# Shaping a minibinder against a bacterial four-helix bundle protein

A methionine at the very start of the target, a bacterial four-helix bundle protein, offered a flexible hydrophobic side chain on a loop beside a largely helical binding site. An 87-residue minibinder directed at this site was mutated in rounds, each starting from the best design so far. All structures and binding effects described here were computed, and however plausible, none was measured.

Target sequence: MLKNYKELKVWQKAYQLCIAIYKVTKHFPNEERYGLTSQIRRSAVSVPSNIAEGYGRKTTQEYMHSLYIAYGSHCELETQIMLSKDLGYIKAEDFNDLQGWIAEVERMLKALITSLQKKHLNP

Starting binder sequence: DLLNKEVLKKLDLVFIFDKETRDFVGQIYNESGDPQDVLEELEDHMDEFEDEGIDLSKLDVAFFDKEGNSEEISLVEFYREMKEVLQ

In the starting model, binder V25, F49, E52 and I54 gathered around that methionine, target M1. The binder's strands laid L13, F15 and F64 against the target helix running through M108 and A111, with polar contacts on either side.

## 1. G to M at position 26

The predicted outcome of G to M at position 26 was no real change in affinity, and the mutation was not kept. In the binder's second strand, glycine had only grazed target L2, and methionine found no lasting partner.

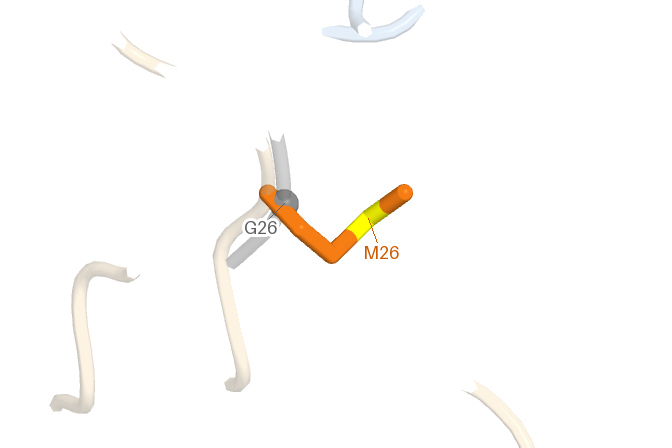
G to M at position 26, with no target residue near enough to draw; close-ups show old side chains in gray, new ones in orange and target residues in blue. The close-ups each come from a single predicted structure, whose polar contacts are dashed; only those that persist from model to model count as bonds in the text.

## 2. F to L at position 17

When F to L at position 17 was tried, modelled binding rose, giving a new best design so far. Phenylalanine on the first strand had made no stable target contact, whereas leucine brushed target S115; binder V25 meanwhile left target M1. These small shifts did not clearly explain the gain.

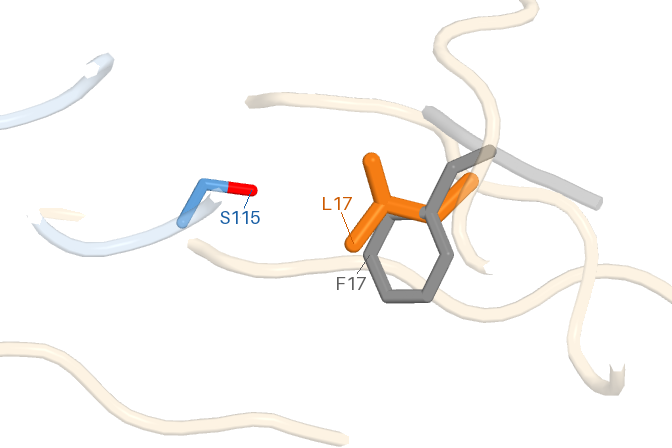
F to L at position 17, beside target S115.

## 3. Q to A at position 27

If tested, Q to A at position 27 would be expected to fall far behind the best design so far. From the second strand, glutamine had hydrogen-bonded to the backbone of target E7 and K9 and rested against L8 and K9. With alanine, no reliable complex emerged, suggesting that these contacts helped position the binder.

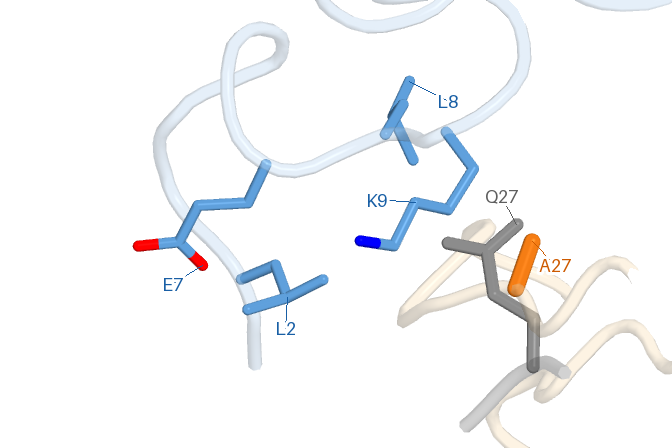
Q to A at position 27, with target L2, E7, L8 and K9.

## 4. R to E at position 22

Following R to E at position 22, predicted binding was greatly reduced. The loop arginine had lain against target K118 and K119. Glutamate retained only K119, adding a backbone hydrogen bond, and binder E72 lost its salt bridge to target K118. An acid might seem suited to these lysines, but this one formed no salt bridge.

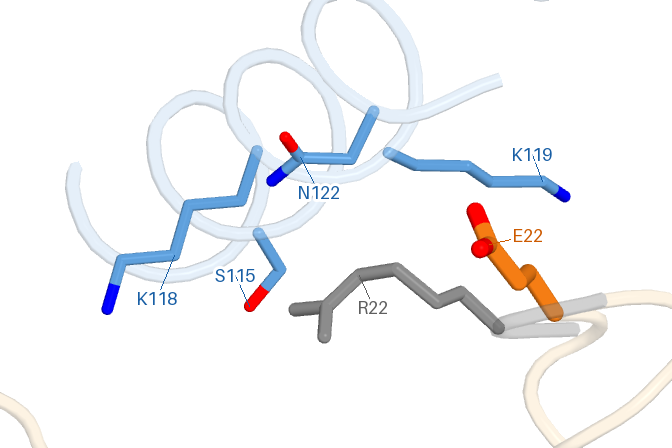
R to E at position 22, with target S115, K118, K119 and N122.

## 5. Positions 19, 22 and 62

K to A at position 19, R to G at position 22 and A to T at position 62 probably meant a large loss of affinity, according to the model. Each new residue merely skimmed the target. The arginine's packing disappeared, as did the salt bridges from binder D23 and E72 to target K119 and K118, although no single mutation could be blamed.

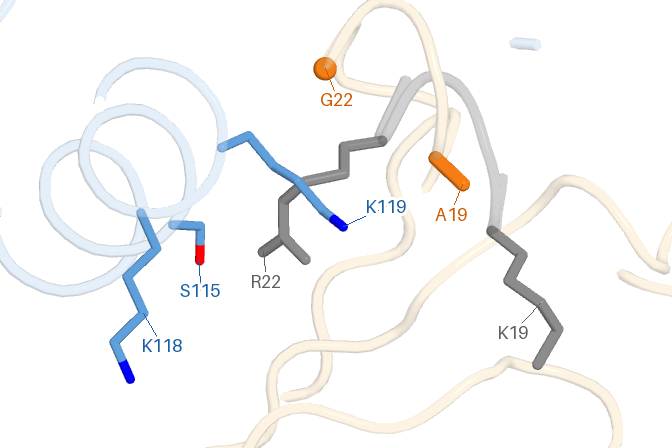
R to G at position 22 and K to A at position 19, with target S115, K118 and K119.

## 6. D to N at position 12

For D to N at position 12, the prediction was a large loss of affinity. The first-strand aspartate's salt bridge with target R107 became a hydrogen bond. Because asparagine is nearly the same size and shape, the missing negative charge was the likely cause.

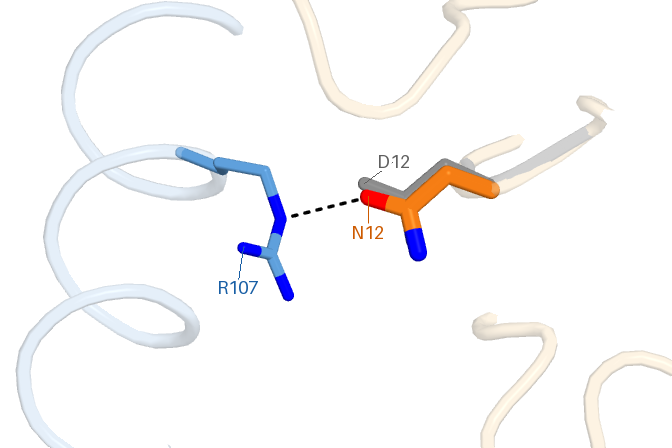
D to N at position 12, beside target R107.

## 7. Positions 10, 12 and 22

K to D at position 10, D to Q at position 12 and R to K at position 22 were tried together, and computed binding dropped sharply. The binder could not be placed with confidence. Its K10 had held no steady contact, so suspicion fell on the lost charge opposite target R107 and the replaced loop arginine.

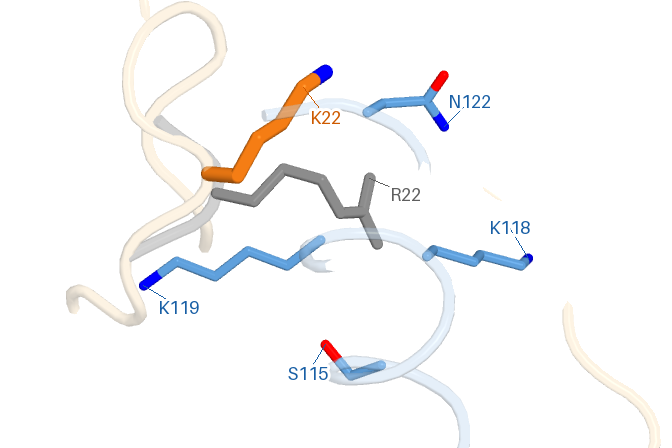
R to K at position 22, overlaid on the earlier design's pose, with target S115, K118, K119 and N122.

## 8. Positions 13, 24 and 72

A design with L to M at position 13, F to Y at position 24 and E to M at position 72 was expected to trail far behind the best design so far. Binder M13 reached beyond target M108 to R107 and A111, and binder Y24 hydrogen-bonded to target L112 and S115. However, position 24 lost its backbone bonds with target M1 and L2, and the salt bridges to target K118 and K119 vanished. The added contacts apparently did not compensate.

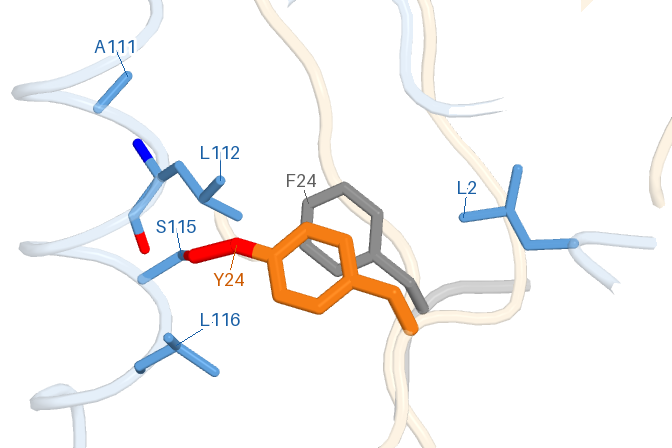
F to Y at position 24, with target L2, A111, L112, S115 and L116.

## 9. F to K at position 64

After F to K at position 64, modelled binding was much weaker. The third-strand phenylalanine had covered target A111 and T114, and the variant yielded no dependable complex. Lysine probably fitted poorly on this small, mostly nonpolar patch.

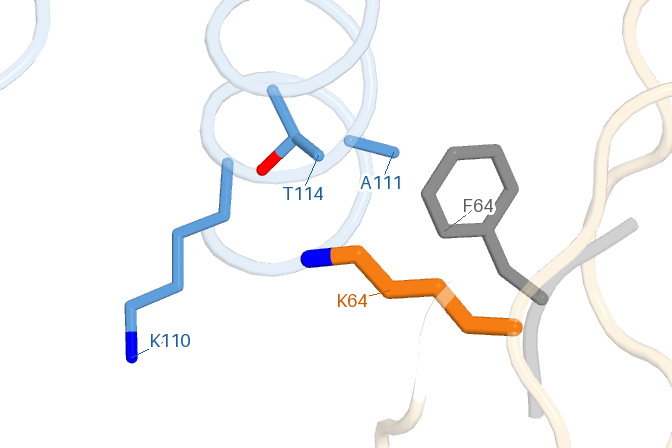
F to K at position 64, overlaid on the earlier design's pose, with target K110, A111 and T114.

## 10. Positions 22, 31 and 72

With R to A at position 22 and E to R at positions 31 and 72, predicted association deteriorated severely. Binder E31 and E72 had formed salt bridges with target K13 and K118. No trustworthy arrangement remained, plausibly because positive charges now faced both lysines while position 22 lost its long side chain.

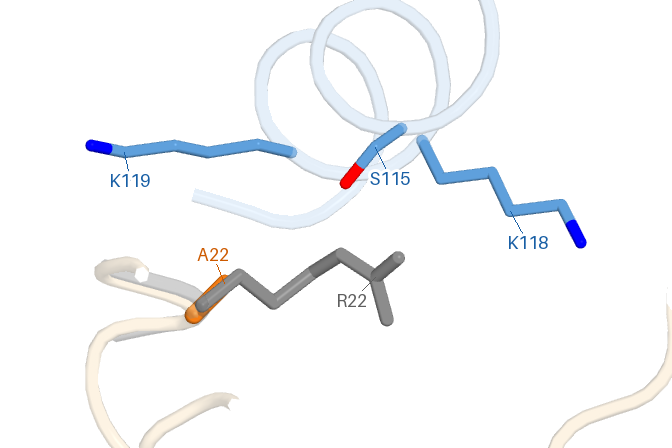
R to A at position 22, overlaid on the earlier design's pose, with target S115, K118 and K119.

## 11. Positions 24, 27 and 45

With F to L at position 24, Q to E at position 27 and H to Y at position 45, modelled association improved, and all three were carried forward. Binder L24 still lay against target L2 and L112. Binder E27 hydrogen-bonded to the backbone of target K9 and V10, a role well suited to a carboxylate. On the binder's second helix, Y45 reached target M1, where histidine had made no steady contact. The salt bridges to target K118 and K119 were lost despite the gain, which could not be credited to any one mutation.

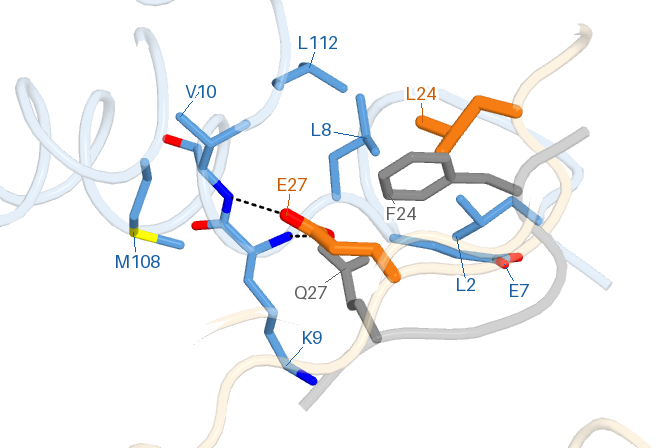
Q to E at position 27 and F to L at position 24, with target residues including L2, K9, V10 and L112.

## 12. Positions 22, 29 and 64

R to Y at position 22, Y to W at position 29 and F to L at position 64 read, in the model, as a large loss of affinity. Tryptophan lacked the hydrogen bonds that binder Y29 had made to target E104 and R107. Binder Y22 gave up the arginine's bonds to the backbone of target S115 and Q117, and binder L64 kept only target A111. Any of these losses could have contributed.

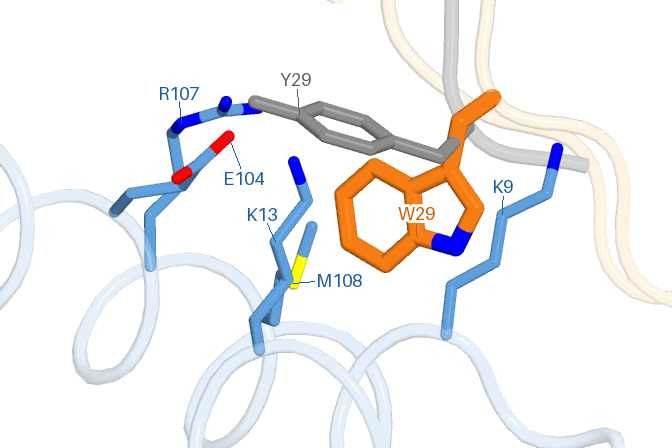
Y to W at position 29, with target K9, K13, E104, R107 and M108.

## 13. Positions 17, 29 and 49

The predicted result of L to S at position 17, Y to W at position 29 and F to I at position 49 was a steep loss of affinity. The mutations shrank side chains that had met target S115 and M1 and again removed the tyrosine hydroxyl. Without a credible complex, the cause remained unresolved.

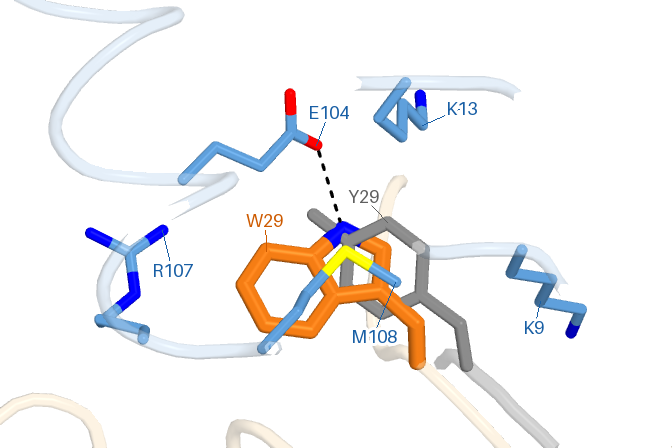
Y to W at position 29, among target K9, K13, E104, R107 and M108.

## 14. Positions 27, 64 and 66

When E to F at position 27, F to Y at position 64 and K to Y at position 66 were tried, computed binding fell heavily. Binder F27 touched target K9 and V10 but could not hydrogen-bond to their backbone. Binder Y66 scarcely reached target R107, which also lost its hydrogen bond to binder Y29. New bonds from binder Y64 to target A111 and S115 seemed insufficient to offset this.

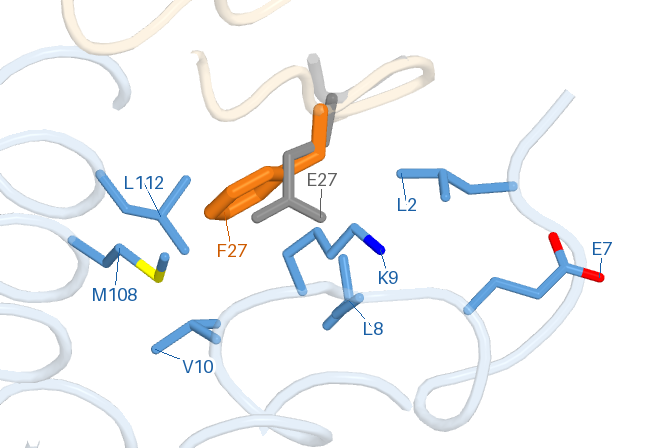
E to F at position 27, with target residues including L8, K9, V10 and M108.

## 15. E to V at position 27

In a test, E to V at position 27 would be expected to finish far behind the best design so far. No convincing binding mode was found. Like alanine, valine is short and nonpolar, which strengthened the inference that this position needed to hydrogen-bond to the target backbone.

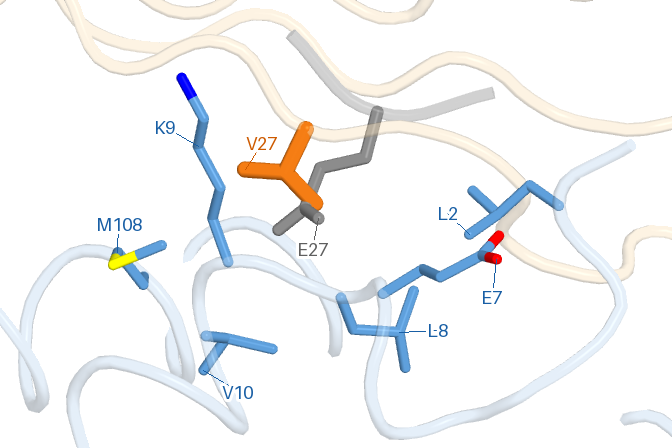
E to V at position 27, with target residues including L8, K9 and V10.

## 16. D to E at position 51

Following D to E at position 51, predicted binding was essentially unaltered, and aspartate was retained. Neither acid at this second-helix position engaged the target consistently.

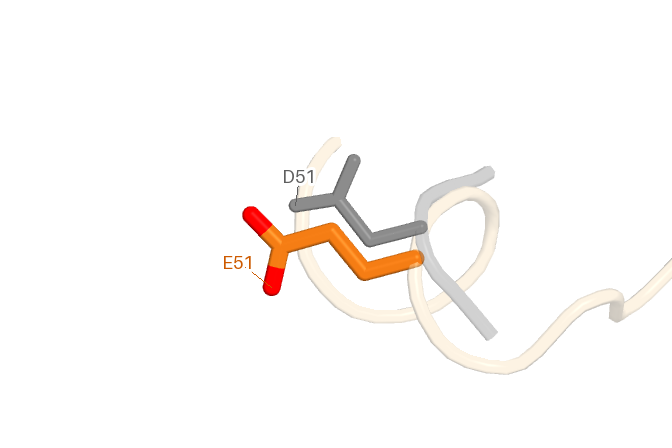
D to E at position 51, with no target residue near enough to draw.

## 17. E to K at position 52

With E to K at position 52, modelled association seemed to hold, and the mutation was not adopted. The helix glutamate's salt bridge with target K3 gave way to neighbouring like charges, and binder E41 lost its bridge to target K9. New packing of binder K52 and E48 against target M1 may have compensated, or those bridges may have mattered little.

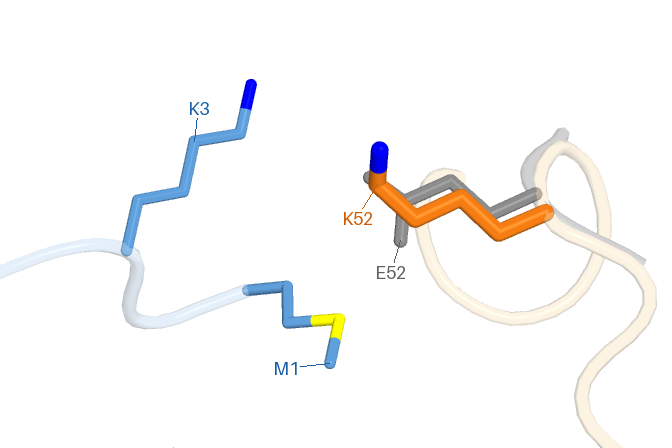
E to K at position 52, with target M1 and K3.

## The final design and the target's preferences

The best design overall came from round 11 and was predicted to bind far better than the start. It carried F to L at positions 17 and 24, Q to E at position 27 and H to Y at position 45.

Final binder sequence: DLLNKEVLKKLDLVFILDKETRDLVGEIYNESGDPQDVLEELEDYMDEFEDEGIDLSKLDVAFFDKEGNSEEISLVEFYREMKEVLQ

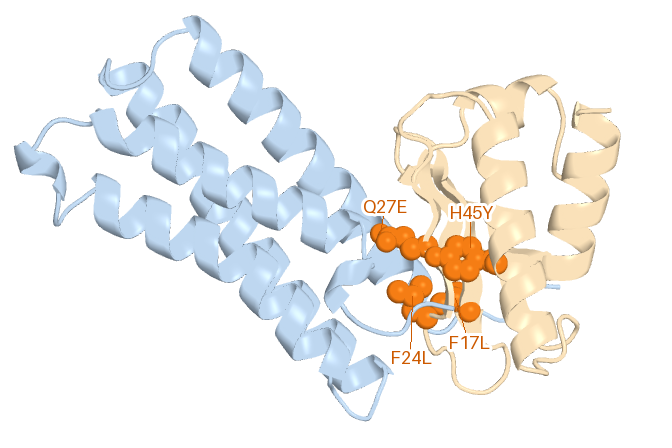
The final complex, with the target in pale blue, the binder in pale orange and side chains differing from the start as orange spheres.

On the evidence of single mutations, the predictions favored a binder with an acid at position 12 facing target R107, arginine at 22, and phenylalanine at 64 over target A111 and T114. Position 27 called for glutamine or glutamate, able to hydrogen-bond to the backbone around target K9, and leucine outperformed phenylalanine at 17.

Less directly, they favored tyrosine at binder position 29, linking target E104 and R107, and hydrophobic side chains at 13, 15 and 24 against target M108, A111 and L112. Binder V25, Y45, F49 and I54 completed the interface around target M1. Salt bridges to target K3, K118 and K119 appeared dispensable in some designs. The changes to avoid, by these predictions, were neutralizing position 12, replacing the arginine at 22, making 27 nonpolar and placing lysine at 64.